# Shaping a nanobody against an acylphosphatase

The starting design was a 117-residue nanobody, modelled with its binding loops spread across a helix of an acylphosphatase from an unclassified Elusimicrobiota bacterium.

Target sequence: MMRLKLRISGSVQGVGYRFFMQGLARRQDLTGWVRNCSNGDVETEAQGQKERLEDFILQLEKGHPWAQVSKIMREPLPEKILEKGFEIRF

Starting nanobody: QVQLQESGGGLVQPGGSLRLSCAASGSISGFYFMGWYRQAPGKQREPVAISANGGSMGYAEPVKGRFTISRDNAQNKVYLQMNSLKPEDTAVYYCWLLDIGPLRESWGQGTQVTVSS

Computed backbone of the complex, before any changes:
């Protein structure tokens, strides 16, 4: 079990990217949240098993047919106990 | 096994309007996109409009402000209202679905839209 902060740059807003991420998180049993940043980036904290997080990141980079991801920065975070679900924040 | 059935294509004069419909049937997860792609003669298939079942929408730049995607979630339908049509909008329009759960695409058979004076 690990937790990551991801910052996703590129053409990633206005194309349902946060909804896509929520669907992927459910598929991989991840908890956390996602939001749009004012500079056009998308920011997320995601928690789950390492292998599931790696698949999640791969799909965030290459799996959305309308997004153009230029960079994903990652930062390890402390785990949260008893976190439920994966929320879209505004 | 998702099947997509399109309707609403046809011949229209420049400046005119058409409304495309697409109905999805079969087993779909709770997270999916539906939308429209198009393919003009001699060109690659390109995206037109996308709608998430949660309400998010996106458009390709050439159609922004002229095309509107909308949904009927109760019937798993998506619509494309196409206004101010131009000759360059002439293409076969394909309904498309991405089921995010299994990461599975489905495509309709296409409906011809022709914009000609």
């Amino acid at each position: 079990m690990m937790r990551l902060k991801l910052r996703i740059s590129g053409s990633v807003q206005g194309v349902g990217y946060r909804f896509f991420m929520q669907g992927l998180a459910r598929r991989q049993d991840l908890t956390g949240w996602v939001r749009n940043c004012s500079n056009g980036d998308v920011e997320t904290e995601a928690q789950g098993q390492k292998e599931r997080l790696e698949d999640f990141i791969l799909q965030l980079e290459k799996g959305h047919p309308w997004a153009q991801v230029s960079k994903i920065m990652r930062e390890p975070l402390p785990e949260k106990i008893l976190e439920k679900g994966f929320e879209i924040r505004f | 096994q998702v099947q997509l059935q399109e309707s609403g294509g046809g011949l229209v004069q420049p400046g005119g309007s058409l409304r495309l419909s697409c109905a999805a049937s079969g087993s779909i997860s709770g997270f999916y996109f539906m939308g429209w792609y198009r393919q003009a003669p001699g060109k690659q298939r390109e995206p037109v409009a996308i709608s998430a079942n949660g309400g998010s929408m996106g458009y390709a730049e050439p159609v922004k402000g002229r095309f509107t995607i909308s949904r009927d979630n109760a019937q798993n339908k998506v619509y494309l209202q196409m206004n101010s049509l131009k000759p360059e909008d002439t293409a076969v329009y394909y309904c498309w679905l991405l089921d995010i759960g299994p990461l599975r695409e489905s495509w309709g058979q296409g409906t011809q839209v022709t914009v000609s004076s």

Numbering runs sequentially along each chain and follows no antibody scheme. Every structure and binding effect here was computed, and none was measured.

The target helix presented F19, F20, G23 and L24, a largely nonpolar face bordered by R26 and R27. Around target F19 gathered the binder's F31 and F33 from CDR1, A52 from CDR2 and I100 from CDR3. Nearby, a target loop offered P65 to the binder's W96 and L98, and W66 to the binder's P47 and I50. Each round mutated the best nanobody so far, which we will call the reference.

## Round 1: A52M

We began in CDR2, where the small A52, resting against target F19, became methionine. Predicted affinity decreased sharply, and no reliable binding arrangement emerged. There was probably too little room beside that ring for a long side chain.

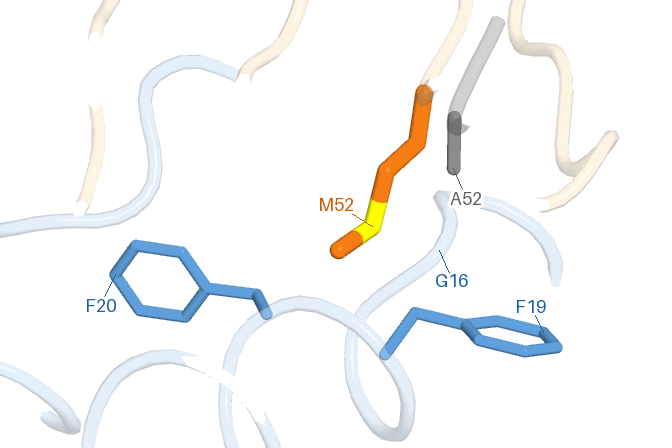
A52M beside target G16, F19 and F20, with the old side chain gray, the new one orange and target residues blue. In every panel, a dashed line is a polar contact in that particular model; the description keeps to bonds found in a majority of the models.

## Round 2: Y32W and G58S

Y32 in CDR1, which grazed target F19, became tryptophan, while G58 in CDR2, which brushed target G14 and W66, became serine. The pair decreased predicted affinity and left the nanobody's placement uncertain. Both mutations added bulk, and either could have been responsible.

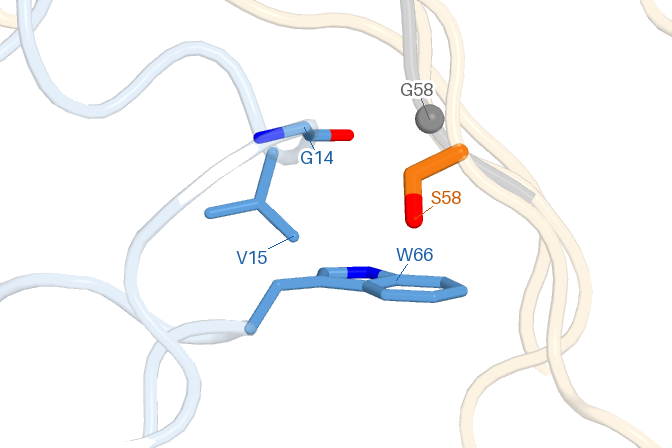
G58S with target G14, V15 and W66.

## Round 3: F33M

Methionine replaced F33, the CDR1 ring that lay against target G16, F19, F20 and H64. Predicted affinity stayed about the same, so the reference was kept. M33 held all those contacts except G16, and binder L98 gained one with target F20. A flexible nonpolar chain could apparently stand in for the ring.

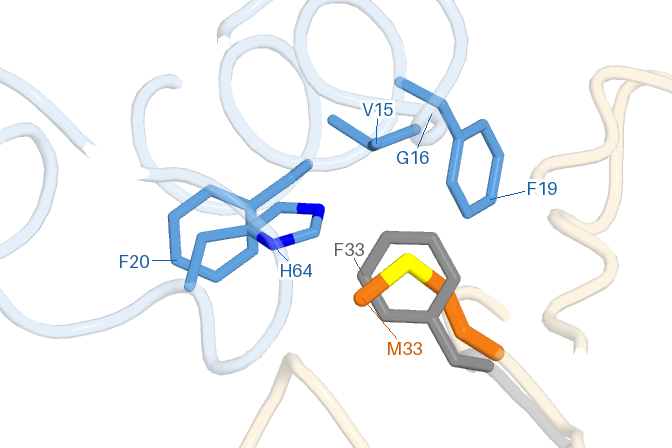
F33M among target V15, G16, F19, F20 and H64.

## Round 4: M57S and G101L

M57 in CDR2, only just in contact with target G14, became serine. G101 in CDR3, whose backbone formed a hydrogen bond with target R27, became leucine. A large decrease in predicted affinity followed. With no dependable complex to inspect, the loss could not be assigned to either mutation.

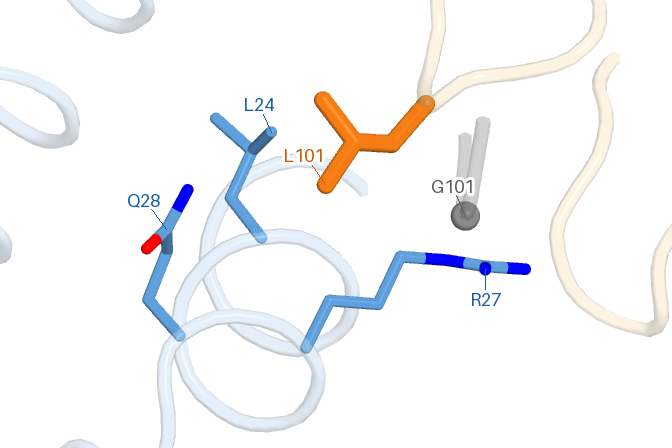
G101L near target L24, R27 and Q28.

## Round 5: G30E

G30 in CDR1, which had no steady contact with the target, became glutamate. Predicted affinity increased, and this design became the reference. E30 formed a salt bridge with target R26. The likely benefit was that a previously idle position now supplied a negative charge to a positive residue at the rim of the nonpolar face.

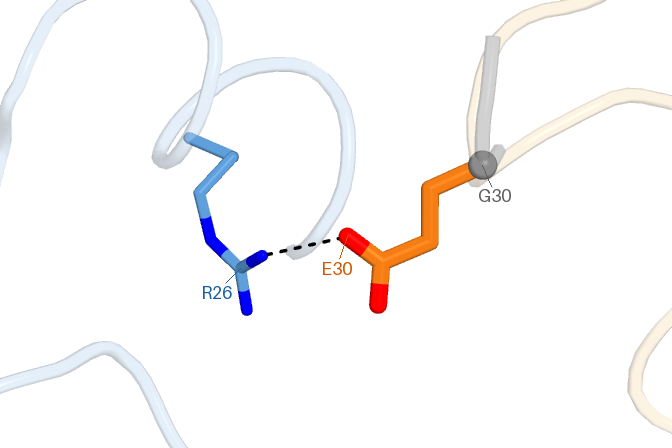
G30E and target R26.

## Round 6: N53D

N53 in CDR2 leaned on target F19 and was exchanged for aspartate, similar in shape but negatively charged. Here predicted affinity decreased. D53 still touched F19, but binder I100 lost its contact with target L24. A charge beside a nonpolar ring may have been costly, or may have shifted the fit.

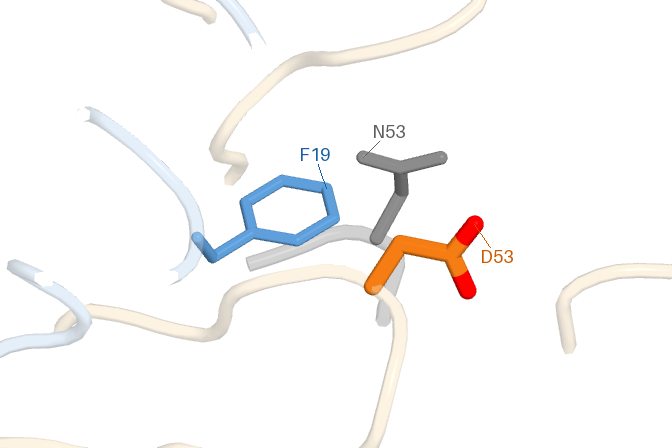
N53D next to target F19.

## Round 7: F31Y and G101L

F31 in CDR1, which lay against target F19, Q22, G23 and R26, became tyrosine. With it came leucine at G101, the backbone partner of target R27. Predicted affinity decreased steeply, and the binder had no well-defined position. G101L had now appeared in two poor designs, but never alone, so its own effect remained unknown.

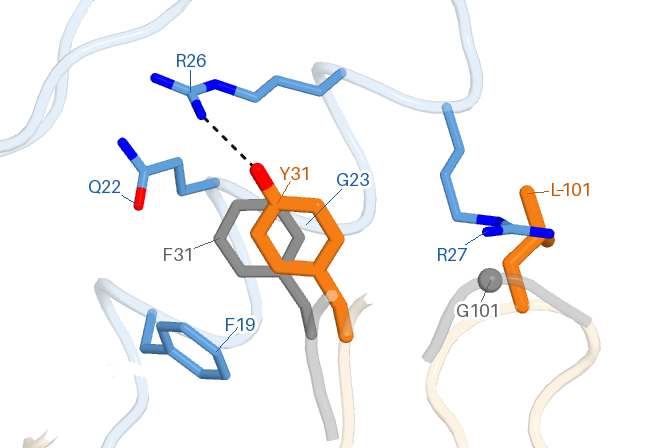
F31Y and G101L with target F19, Q22, G23, R26 and R27.

## Round 8: F31Y and N53D

The same tyrosine was paired with aspartate at binder position 53, changing two residues that touched target F19. The result was a large decrease in predicted affinity, with no trustworthy model of the complex. N53D alone had cost less, which suggested that the tyrosine added a penalty.

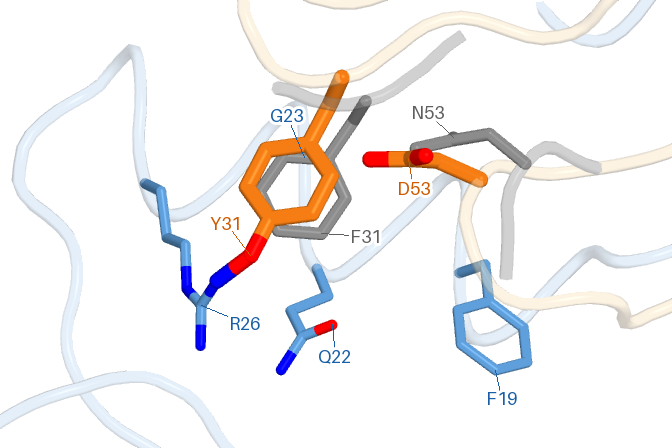
F31Y and N53D with target F19, Q22, G23 and R26.

## Round 9: F31Y

F31Y was then made alone, adding one hydroxyl to the ring that met target F19, Q22, G23 and R26. Predicted affinity decreased greatly, and no convincing placement remained. This mutation was therefore enough to cause a loss like the previous two. Plausibly, the ring fitted too snugly against the helix to give a hydroxyl room or a bonding partner.

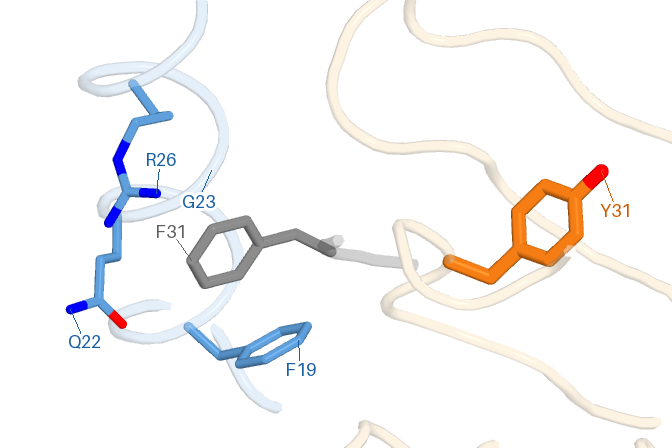
F31Y, laid onto the earlier design's pose, with target F19, Q22, G23 and R26.

## Round 10: N53D and P102E

N53, against target F19, again became aspartate, while P102 in CDR3, which skimmed target R27, became glutamate. Together they increased predicted affinity, and both entered the reference alongside G30E.

D53 still lay on F19, and E102 still only skimmed R27, so the contacts did not explain the gain. The design differed from that of round 6 only by P102E, which points to that mutation. Longer-range attraction to the target's arginines, or a loop freed from proline's constraint, might have helped.

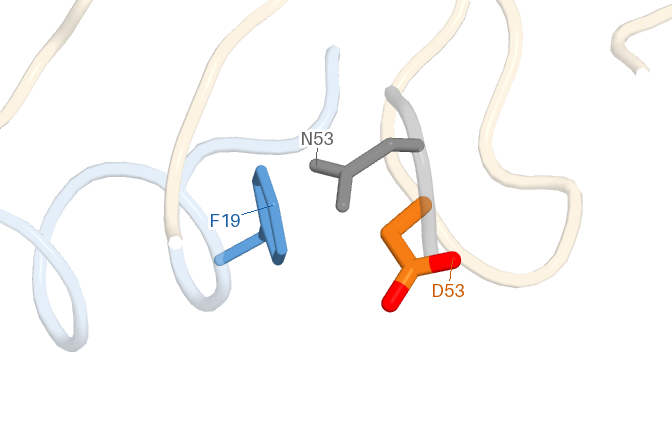
N53D shown with target F19.

## Round 11: G58E

Glutamate replaced G58, the CDR2 glycine at the fringe of target G14 and W66. Predicted affinity decreased markedly, and the complex could not be modelled reliably. Considered with round 2, this hinted that the position needed glycine's small size or backbone freedom.

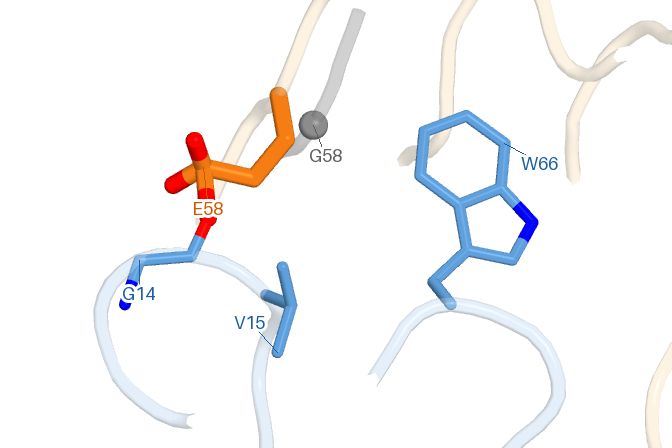
G58E near target G14, V15 and W66.

## Round 12: E30G and F31Y

In CDR1, E30, the salt-bridge partner of target R26, reverted to glycine, and F31, seated on the target helix, became tyrosine. Predicted affinity showed a large decrease, with no settled binding arrangement. The tyrosine alone had done comparable damage, so any cost of removing the charge could not be separated out.

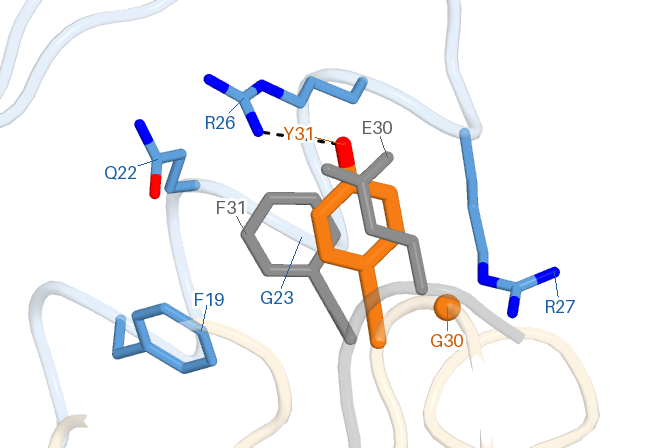
F31Y and E30G with target F19, Q22, G23, R26 and R27.

## Round 13: I100T

I100 in CDR3, which covered target F19, F20, G23 and L24, became threonine. This decreased predicted affinity severely and left the binding position unresolved. Threonine is branched like isoleucine but shorter and polar, so it probably gave up packing while bringing a hydroxyl into the middle of the nonpolar face.

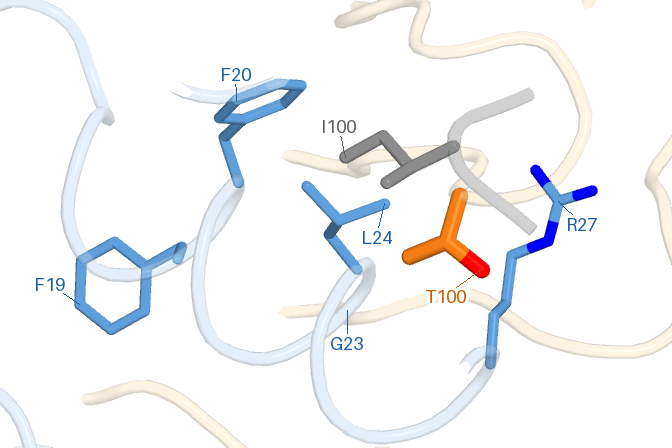
I100T among target F19, F20, G23, L24 and R27.

## Round 14: F33M and L98F

F33, against target G16, F19, F20 and H64, became methionine, and L98 in CDR3, against target P65, became phenylalanine. Predicted affinity was essentially unchanged, and the reference stood. M33 again lacked the G16 contact, F98 reached both F20 and P65, and binder W96 picked up target W66. The mutations seemed to redistribute the packing without improving it.

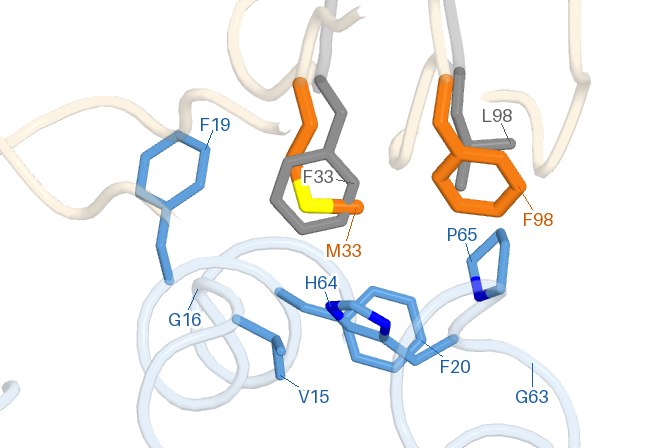
F33M and L98F with target V15, G16, F19, F20, G63, H64 and P65.

## Round 15: Y32W and F33Y

Two CDR1 neighbours changed: Y32, lightly touching target F19, became tryptophan, and F33, set among target G16, F19, F20 and H64, became tyrosine. Predicted affinity decreased by a wide margin, and no credible complex formed in the model. A crowded hydroxyl at position 33 was one possible cause, though Y32W had also been part of an earlier loss.

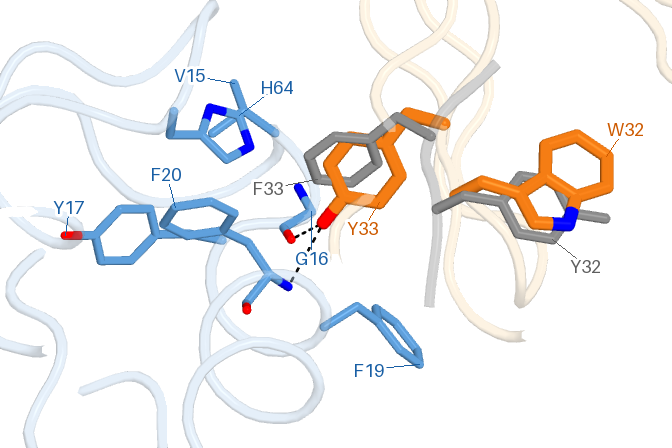
F33Y and Y32W with target V15, G16, Y17, F19, F20 and H64.

## Round 16: S56E and G101L

S56 in CDR2, in faint contact with target V15 and G16, became glutamate. G101, hydrogen-bonded through its backbone to target R27, became leucine. Predicted affinity increased, and both mutations joined the reference.

E56 lay against target G16, hydrogen-bonded to its backbone and formed a salt bridge with target R18. L101 kept the backbone bond and added packing against target G23, R26 and R27. Either set of contacts could have contributed. Leucine was evidently acceptable here, so the losses in rounds 4 and 7 may have reflected its partner mutations or the different surrounding sequence.

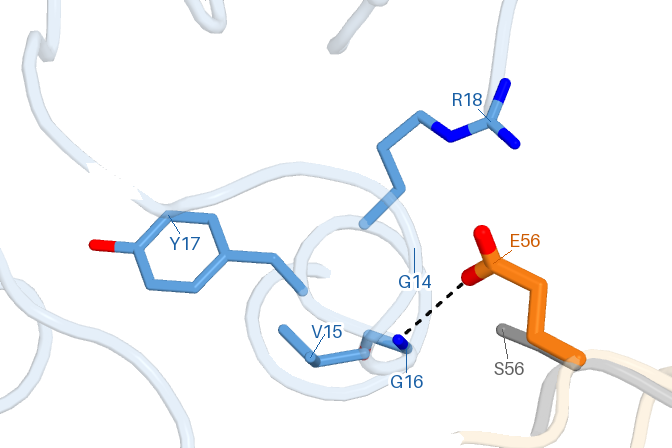
S56E with target G14, V15, G16, Y17 and R18.

## Round 17: F33L

Leucine took the place of F33, which still touched target G16, F19, F20 and H64. The outcome was an increase in predicted affinity, and F33L was carried forward.

L33 itself touched only F19 and H64. However, binder E56 gained hydrogen bonds to the backbone of target G14 and V15, along with packing against G14. The smaller side chain may have let E56 settle further into that target loop. Methionine had brought no gain, but it differs in shape and was tried before E56 was present.

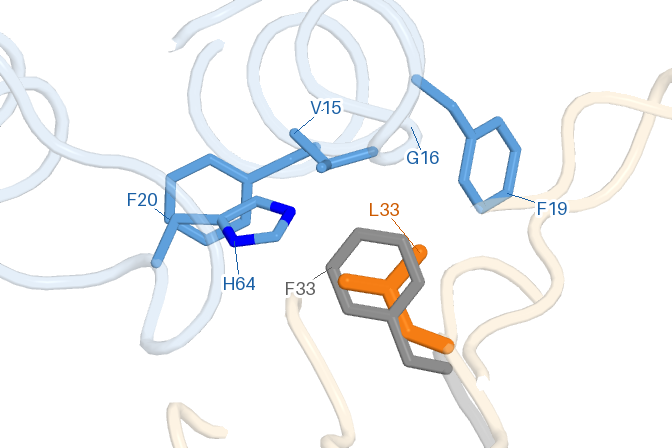
F33L among target V15, G16, F19, F20 and H64.

## Round 18: Y32T and W96L

Y32, at the edge of target F19, became threonine, and W96 in CDR3, resting on target P65 and W66, became leucine. Predicted affinity decreased, so neither was kept.

Both new residues retained their predecessors' contacts. Binder L33 gained target F20, and binder L98 gained target P65, while the binder's framework Y37 traded its hydrogen bond to W66 for one to the P65 backbone. Losing tryptophan's broad surface may have driven this rearrangement, although Y32T could also have been responsible.

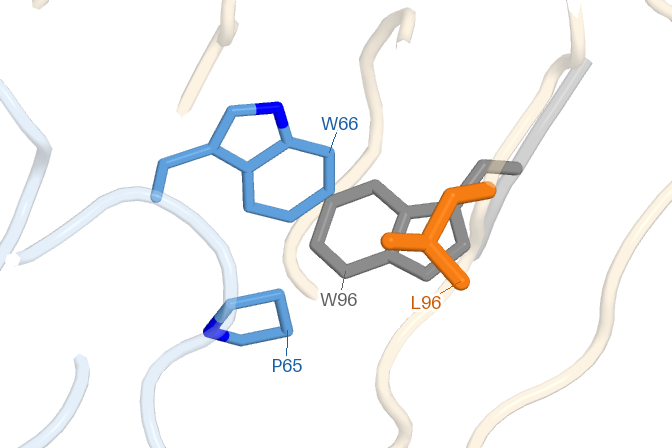
W96L beside target P65 and W66.

## What this target wants from a binder

The best design came from round 17 and carried G30E, F33L, N53D, S56E, G101L and P102E. Its predicted affinity was far higher than that of the starting nanobody, and its interface was modelled with confidence.

Final nanobody: QVQLQESGGGLVQPGGSLRLSCAASGSISEFYLMGWYRQAPGKQREPVAISADGGEMGYAEPVKGRFTISRDNAQNKVYLQMNSLKPEDTAVYYCWLLDILELRESWGQGTQVTVSS

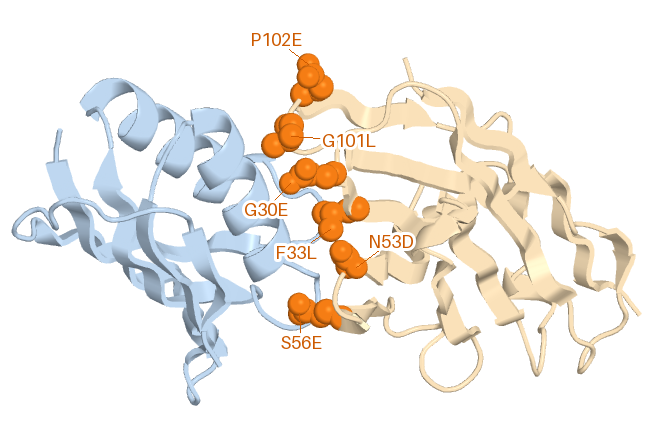
The whole final complex, with the target pale blue, the binder pale orange and side chains that differ from the start as orange spheres.

The predictions favor a closely fitted nonpolar centre over target F19, F20, G23 and L24. On the binder, that means phenylalanine at 31, leucine at 33, a small alanine at 52 and isoleucine at 100. Binder L101 extended this cover toward target R26 and R27, while binder Y37, P47, I50 and W96 held the target loop around W66.

Around that centre, the predictions favor well-placed glutamates. Binder E30 paired with target R26, and binder E56, introduced together with L101, engaged target R18 and the backbone from G14 to G16. Binder E102 appeared to help without a clear contact. Negative charge was not useful everywhere, since N53D alone decreased predicted affinity.

The changes to avoid, by these predictions, are added polarity in the centre, as with F31Y and I100T, and long side chains at binder positions 52 and 58. Replacing binder Y32, M57 or W96 also calls for caution, though each was changed only alongside another mutation.